# Reading a minibinder's interface with pyruvate kinase

The surface this binder covers on pyruvate kinase from Bacillus thuringiensis consists of largely hydrophobic strands, flanked by helices and loops that mix nonpolar and charged side chains. The 63-residue minibinder pairs two strands with the target's backbone and rests two helices on the surrounding surface.

Target sequence, possibly a single domain of the enzyme: ITEKDKKDIQFLLEENVDFIACSFVSKPSHIKEIRDFIEQYKETSPNVIAKIETMEAIENFQDICKEADGIMIARGDLGVELPYQCIPLLQKMMIQECNRTNTYVITATQMLQSMVDHSIPTRAEVTDVFQAVLDGTNAVMLSAESASGEHPIESVRTLRLVSEFAEHVKKDGPFAMKDVLQLLRESLDE

Starting binder: MIEEIKEALKRAEELKAYIDGDKDSDDTVTILVEPTKNGELIVHPVIDLDPEKVAEVLNKSSN

Modelled complex:
């Protein structure tokens, strides 16, 4: 922990922030160090989210889950270290483990990225959100670029729309085609 | 710089307030801050799909 890290944490403890993410967490001791520092300064402990962005973090995943308040799947950073075709599998397996252990999990990086400039998502982006929900994610992260782009409200509404539909599918699927037609009818009416 | 971070937090709070004012919304928006190795603090709104789960997490942090 640097002196700048300490100053930043103290500042954030005074602001209305729900989560503080810890970058390059590879061992549970990295989480414990941050938590121990925070506890010196405040009666309440802020929520500490571990960013999973390295192979070592994956190797220590279960122990990191025990120390952190939640997990962020940093798909962009993982894609730098690992072959990109592996990322969907890693996403699915990490979410599955978080669900098994009742650990809060956020799927992150480039969700609905094109909506910085466009009012509707691409088909790939819809699939990305849909699949993260089917995998069991507790949350999806809107990038800072999307929050500051031309269509922040449409981005959130798109996340809700796709997520609510996907949750319905996850809960009640698999479907016969006539059941799919009924779901489509309901979406068109409401 | 602290001033840049305060501006980013203000924008995230404005988005959160706007979304919370949307009566068609069931979702919860939380604010996550990410310190980077470059010394930046990046502010992210997080869309929580499971309000009961996020409430559980936030309550446990108050121990």
């Amino acid at each position: 922990i640097t002196e700048k890290d300490k100053k930043d944490i103290q500042f954030l403890l005074e602001e209305n922030v729900d989560f503080i993410a810890c970058s390059f967490v590879s061992k549970p001791s990295h989480i414990k160090e941050i938590r121990d520092f925070i506890e010196q300064y405040k009666e309440t402990s802020p929520n500490v989210i571990a960013k999973i962005e390295t192979m070592e973090a994956i190797e220590n995943f279960q122990d990191i889950c025990k120390e952190a308040d939640g997990i962020m799947i940093a798909r962009g950073d993982l894609g730098v270290e690992l072959p990109y075709q592996c990322i969907p599998l890693l996403q699915k397996m990490m979410i599955q483990e978080c669900n098994r252990t009742n650990t809060y999990v956020i799927t992150a990086t480039q969700m609905l990225q094109s909506m910085v400039d466009h009012s509707i998502p691409t088909r790939a982006e819809v699939t990305d959100v849909f699949q993260a929900v089917l995998d069991g994610t507790n949350a999806v992260m809107l990038s800072a670029e999307s929050a500051s782009g031309e269509h922040p409200i449409e981005s959130v509404r798109t996340l809700r729309l796709v997520s609510e539909f996907a949750e319905h599918v996850k809960k009640d699927g698999p479907f016969a085609m006539k059941d799919v037609l009924q779901l489509l009818r309901e979406s068109l009416d409401e | 710089m602290i001033e840049e971070i305060k501006e980013a937090l203000k924008r995230a709070e404005e988005l959160k307030a706007y979304i919370d004012g949307d009566k068609d919304s069931d979702d919860t928006v939380t604010i996550l801050v990410e310190p980077t190795k470059n010394g930046e603090l990046i502010v992210h709104p997080v869309i929580d799909l499971d309000p009961e789960k996020v409430a559980e997490v936030l309550n446990k942090s108050s121990n």

All structures and outcomes here are computed predictions, and none has been measured. Each round edits the best design so far, initially the starting binder.

## Round 1

Would the binder bind better or worse after p.Ile2Leu + p.Asp48Asn?

Prediction: Neither; it should be similar, and the starting design stays. In the binder's first helix, Leu2 lies against target Phe11 as isoleucine does. In its second strand, Asn48 preserves the hydrogen bond to target Tyr104, suggesting that this bond needs no negative charge.

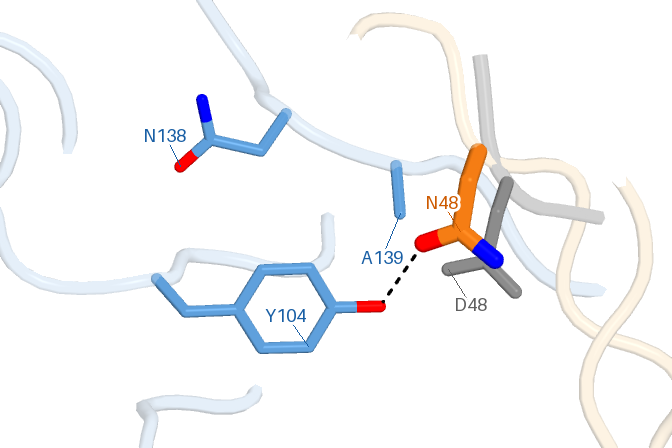
Binder edit p.Asp48Asn beside target Tyr104, Asn138 and Ala139, with the old side chain gray, the new one orange and target residues blue. Here and below, any dashes link polar atoms that lie close in one sampled model; the text goes by what most predictions agree on, which may be fewer bonds.

## Round 2

Is the p.Lys6Glu + p.Leu41Ile version a better binder than the best design so far?

Prediction: No, it is expected to be poorer. Position 6 in the binder's first helix loses its contact with target Phe11, while second-strand residue 41 now only grazes target Asp8. Either the reversed charge or the altered branching could be responsible.

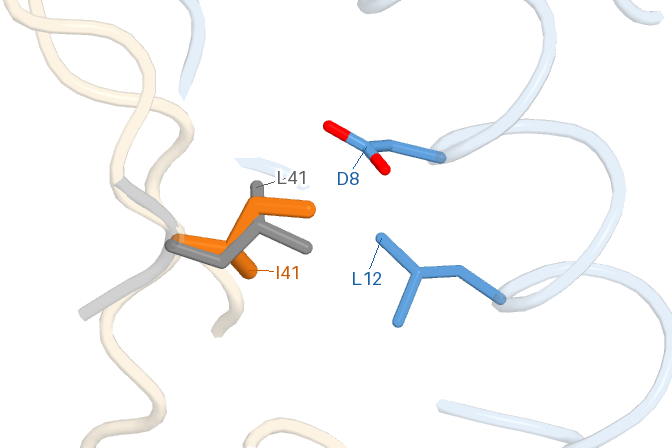
Binder edit p.Leu41Ile with target Asp8 and Leu12.

## Round 3

If you try p.Pro35Ile + p.Lys53Glu, what outcome do you anticipate?

Prediction: An improvement, and both edits carry forward. Unlike proline, Ile35 in the binder's first strand has a backbone NH to donate. It pairs with target Ala21 and Ser23 and adds nonpolar contact with target Leu12 and Ile20. This plausibly outweighs second-helix residue 53 letting go of target Asn102 and Tyr104, although neither edit is tested alone.

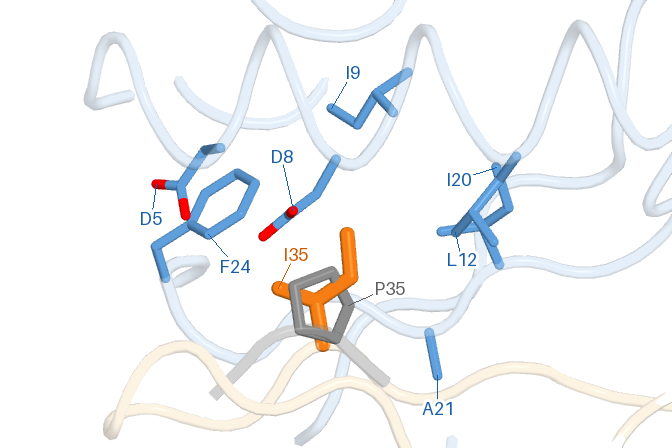
Binder edit p.Pro35Ile with target Leu12, Ile20, Ala21 and their neighbours.

## Round 4

What is the likely effect of p.Tyr18Ser + p.Ile35Tyr?

Prediction: Likely a large loss in binding. Serine at binder position 18, in the first helix, gives up packing against target Ile153 and Arg157 and a hydrogen bond to the latter. Binder Tyr35 keeps its strand pairing but leaves target Leu12 and Ile20 for Asp5, perhaps because the ring is too bulky for isoleucine's place.

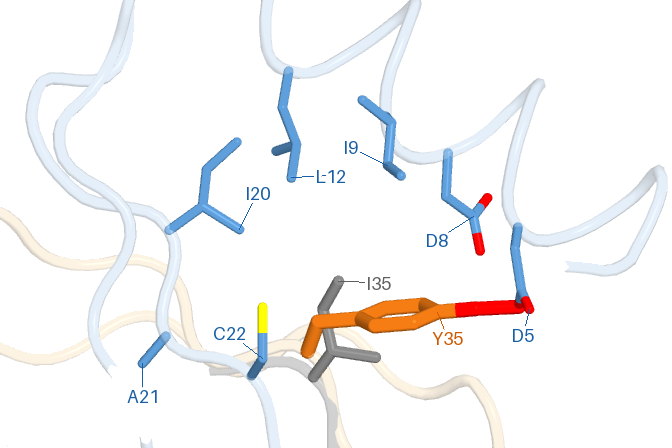
Binder edit p.Ile35Tyr with target Asp5, Leu12, Ile20 and their neighbours.

## Round 5

True or false: p.Ile19Phe + p.Ile47Leu would cost the binder some binding.

Prediction: False; modelled binding improves, and both edits carry forward. In the binder's first helix, Phe19 retains contact with target Val156 and Arg160 and also reaches Ile153 and Arg157. Second-strand Leu47 adds packing against target Val140 to that against Leu159 and Arg160. Together they appear to cover this patch more fully.

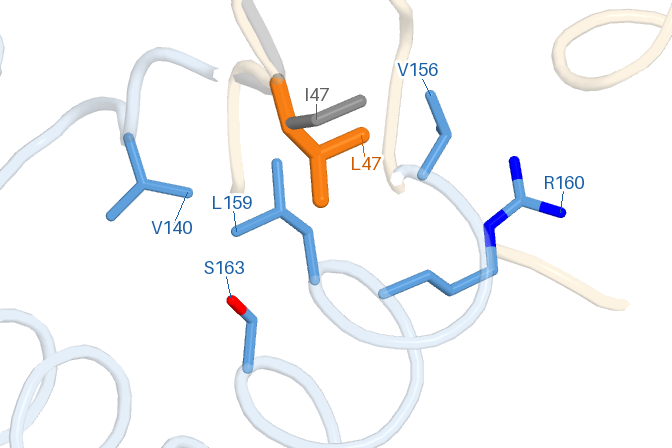
Binder edit p.Ile47Leu with target Val140, Leu159, Arg160 and their neighbours.

## Round 6

Would binding be better or worse after p.Ile31Val + p.Val33Gly?

Prediction: Worse, apparently. Both edits lie in the binder's first strand. Val31 gains backbone bonds to target Asp18 and Phe19, but Gly33, though still paired, has no side chain to meet target Leu12 and Val17. Lost packing and added flexibility may explain the decline.

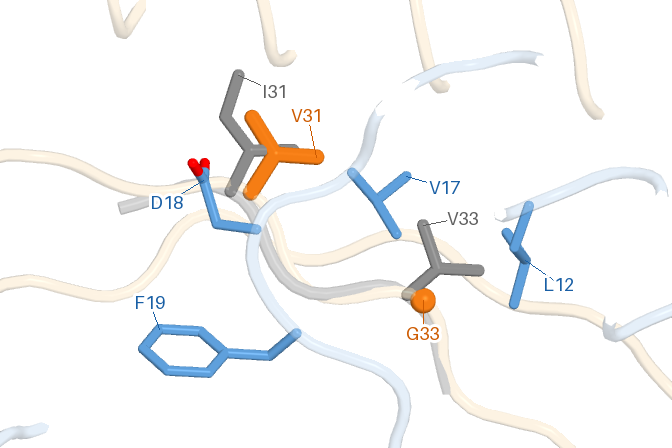
Binder edits p.Ile31Val + p.Val33Gly with target Leu12, Val17, Asp18 and Phe19.

## Round 7

Does p.Glu34Pro + p.Val46Arg give a better binder than the best design so far?

Prediction: No, a far poorer one. Beforehand, binder Glu34 forms a salt bridge with target Lys51, and binder Val46 touches target Met141. The variant cannot be placed reliably, so its contacts are unknown. Proline might disrupt the first strand, or arginine might bury a charge.

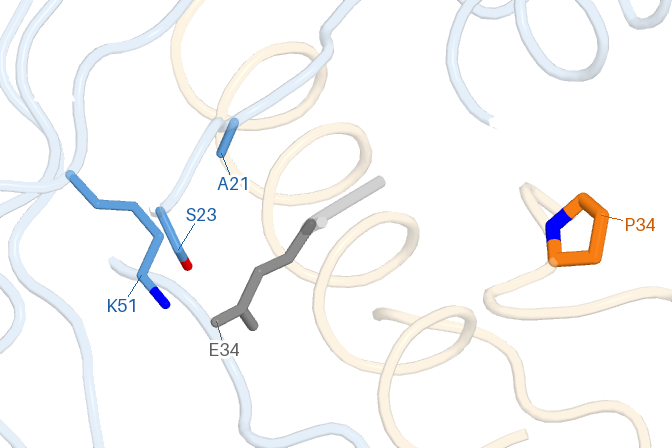
Binder edit p.Glu34Pro, laid onto the earlier design's pose, with target Ala21, Ser23 and Lys51.

## Round 8

What would you anticipate from p.His44Arg + p.Leu49Ile?

Prediction: A decline. Arg44 in the binder's second strand still touches target Met141 but lacks histidine's hydrogen bond to the backbone of target Leu142. Binder loop residue 49 keeps its contacts and adds target Val140 and Glu167, so extra contacts do not guarantee a better result.

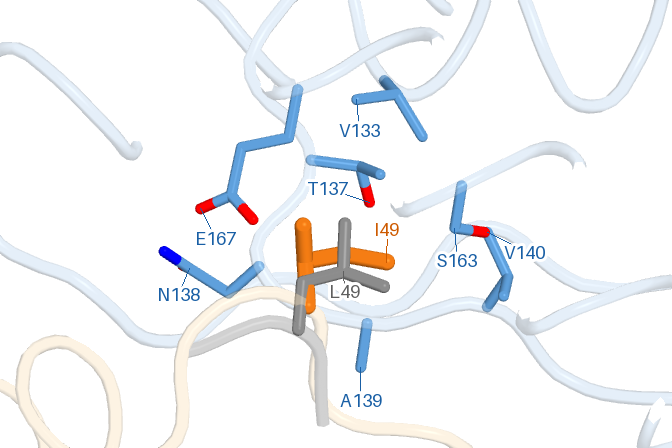
Binder edit p.Leu49Ile with target Val133, Asn138, Val140, Glu167 and their neighbours.

## Round 9

What is the likely effect of p.Ile5Phe + p.Glu34Phe?

Prediction: Likely a large loss in binding. The edits replace a first-helix isoleucine resting on target Phe11 and the glutamate paired with target Lys51. No dependable arrangement of the complex emerges, so crowding and the missing salt bridge are only possible causes.

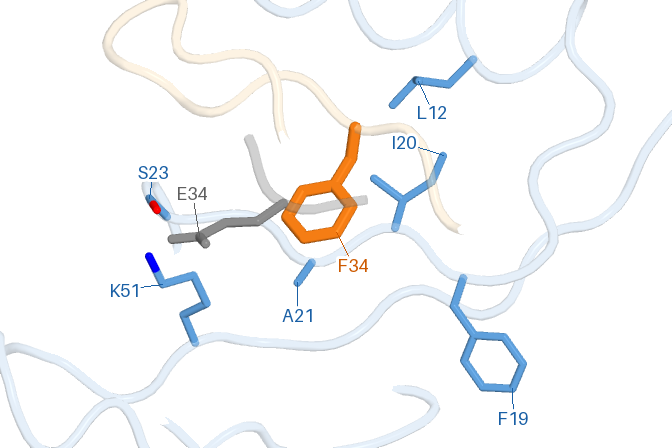
Binder edit p.Glu34Phe, laid onto the earlier design's pose, with target Ala21, Ser23, Lys51 and their neighbours.

## Round 10

True or false: p.Leu41Asp + p.Val54Ile would cost the binder some binding.

Prediction: True, and the computed loss is large. Binder Leu41 lies against target Asp8, Phe11 and Leu12. Aspartate abandons the two hydrophobic partners and puts a negative charge beside Asp8. That seems the likelier cause, since Ile54 in the binder's second helix keeps target Tyr104 and adds Asn138.

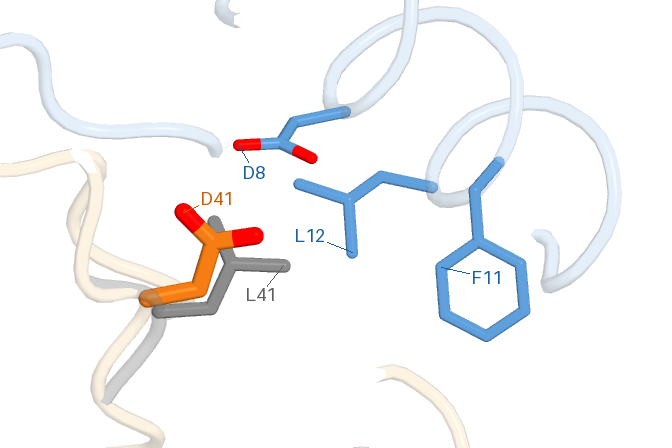
Binder edit p.Leu41Asp with target Asp8, Phe11 and Leu12.

## Round 11

Would the binder bind better or worse after p.Asp26Lys + p.Leu47Arg?

Prediction: Much worse, apparently. Binder Arg47 forms salt bridges with target Glu164 and Glu167 but gives up leucine's packing against target Val140, Leu159 and Arg160. Charge pairs may be a poor substitute here. Binder loop residue 26 has little contact before and no lasting contact after.

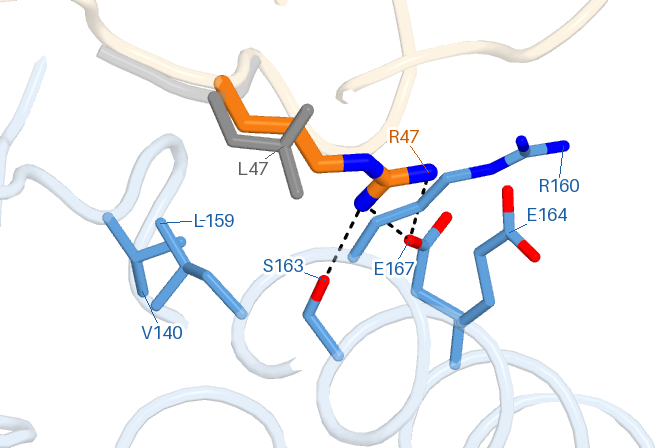
Binder edit p.Leu47Arg with target Val140, Leu159, Glu164, Glu167 and their neighbours.

## Round 12

Is the p.Leu9Ile + p.Asp27Glu version better than the best design so far?

Prediction: No, it should bind less well. First-helix Ile9 draws back from target Glu15. In the binder's loop, Glu27 trades a salt bridge with target Arg160 for a hydrogen bond to Ser163, while staying near the target's negative Glu164. Either change could matter.

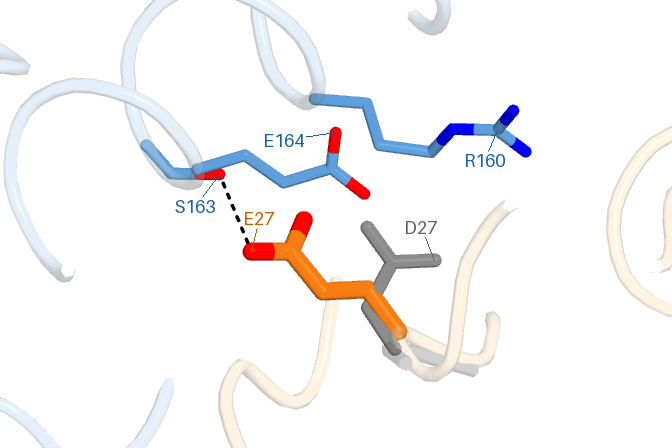
Binder edit p.Asp27Glu with target Arg160, Ser163 and Glu164.

## Round 13

If you try p.Leu49Val + p.Leu58Ala + p.Ser62Gln, what do you anticipate?

Prediction: A decline. Binder Val49 retains target Val133 and Asn138, and binder position 62 makes no lasting contact either way. Ala58 in the second helix loses leucine's contact with target Phe19 and Tyr104, suggesting that a methyl group is too small to cover these rings.

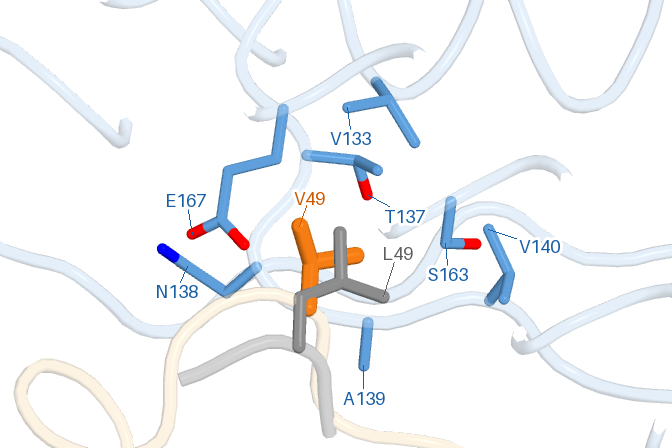
Binder edit p.Leu49Val with target Val133, Asn138, Glu167 and their neighbours.

## Round 14

What is the likely effect of p.Ile2Lys + p.Pro45Val + p.Val57Ile?

Prediction: Likely a gain in binding, and all three carry forward. Binder Lys2 still meets target Phe11. Second-strand Val45 keeps its backbone pairing with target Leu142, while its packing shifts from Leu142 and Ala147 to Ser146. Second-helix Ile57 adds target Thr103 to Asn102 and Tyr104. Valine's strand preference and isoleucine's extra bulk may both help.

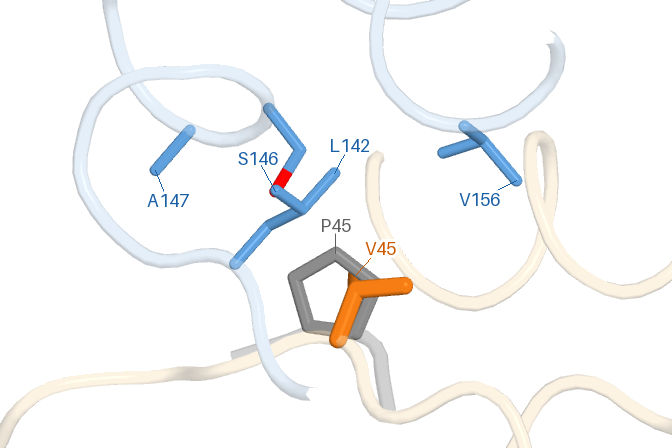
Binder edit p.Pro45Val with target Leu142, Ser146, Ala147 and Val156.

## Round 15

True or false: p.Leu9Ile + p.Val33Ala would cost the binder some binding.

Prediction: True, modelled binding falls. Binder Ile9 still touches target Glu15 and Val17, and binder Ala33 still touches target Leu12 and Val17. These unchanged partners do not explain the result, although alanine presumably fills the space less well.

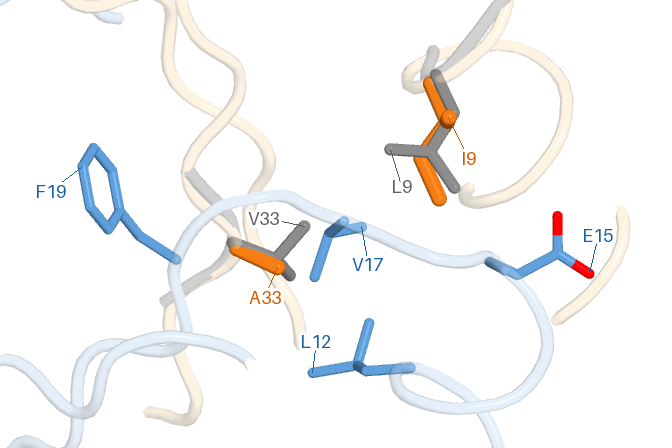
Binder edits p.Leu9Ile + p.Val33Ala with target Leu12, Glu15, Val17 and Phe19.

## Round 16

Would binding be better or worse after p.Leu9Ile + p.Thr30Leu + p.Val46Ser?

Prediction: Worse, apparently. Binder position 9 keeps its partners, and first-strand Leu30 adds target Asp18 to Phe19. Binder Ser46 keeps target Met141 but loses Ile106. A small polar group may suit that nonpolar spot poorly, though its effect is not isolated.

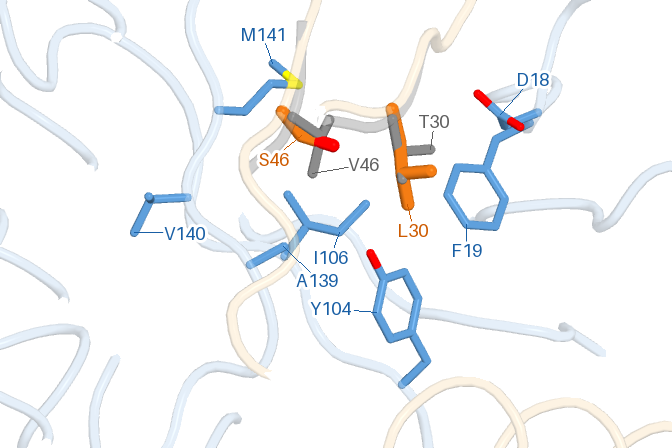
Binder edits p.Thr30Leu + p.Val46Ser with target Asp18, Phe19, Ile106, Met141 and their neighbours.

## Round 17

Does p.Val33Ala + p.Asp48Ala give a better binder than the best design so far?

Prediction: No, a poorer one. Binder Ala48 cannot make aspartate's hydrogen bond to target Tyr104 and only brushes the ring. Binder Ala33 again keeps its partners with a smaller side chain, so both edits may contribute.

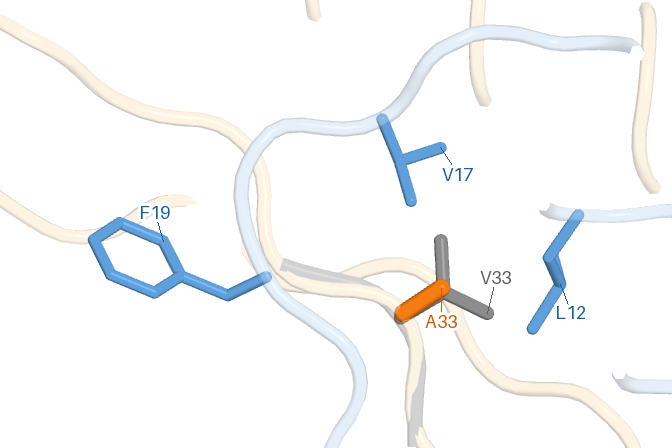
Binder edit p.Val33Ala with target Leu12, Val17 and Phe19.

## Round 18

What would you anticipate from p.Leu47Arg + p.Glu53Thr + p.Ser61Arg?

Prediction: A decline. This time binder Arg47 stays against target Leu159 and Arg160 while forming a salt bridge with Glu164. In the binder's second helix, position 53 loses a marginal contact and Arg61 gains hydrogen bonds to target Cys65, Ala68 and Thr103. These contacts leave the decline unexplained, though partly burying a charge at binder position 47 may be costly.

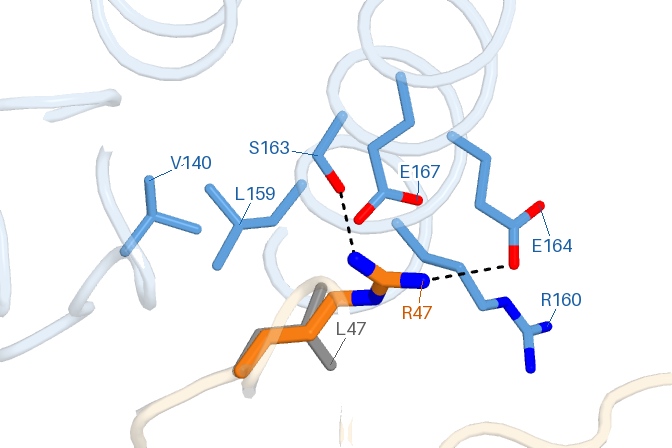
Binder edit p.Leu47Arg with target Leu159, Arg160, Glu164 and their neighbours.

## What this target wants from a binder

The best design overall comes from round 14 and is predicted to bind far better than the start. It carries p.Ile2Lys + p.Ile19Phe + p.Pro35Ile + p.Pro45Val + p.Ile47Leu + p.Lys53Glu + p.Val57Ile.

Final binder: MKEEIKEALKRAEELKAYFDGDKDSDDTVTILVEITKNGELIVHVVLDLDPEEVAEILNKSSN

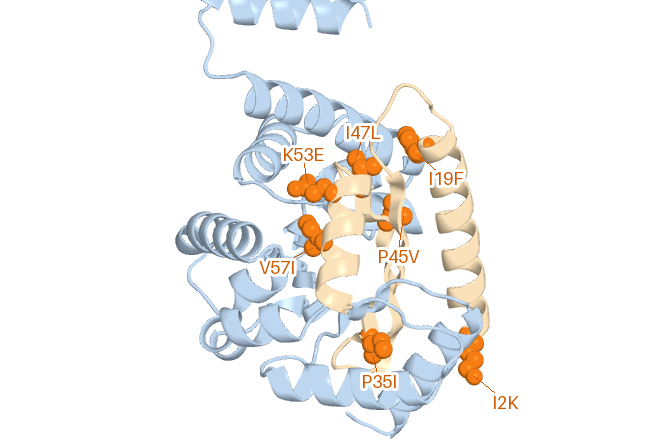
The whole final complex, with the target pale blue, the binder pale orange and side chains that differ from the start as orange spheres.

Because edits always come in groups, preferences at single positions are inferences. The predictions favor two binder strands, one paired with target Phe19, Ala21 and Ser23, the other with target Val140 and Leu142. Along them they favor aliphatic side chains: binder Val33, Ile35 and Leu41 around target Leu12, and binder Val45, Val46 and Leu47, with Leu49 just beyond.

On the helices, they favor substantial side chains: binder Tyr18 and Phe19 against the target helix bearing Arg157, and binder Ile57 and Leu58 over target Tyr104. The favored polar pairings are binder Glu34 with target Lys51, binder Asp27 with target Arg160, and aspartate or asparagine at binder position 48 with target Tyr104.

In the binder, the predictions argue against shrinking residues 18, 33 or 58, placing charge at 41, 46 or 47, and putting proline or phenylalanine at 34 or tyrosine at 35. Even swapping leucine for isoleucine at 9, 41 or 49 appears only in poorer designs, suggesting that this surface is sensitive to side-chain shape as well as hydrophobicity.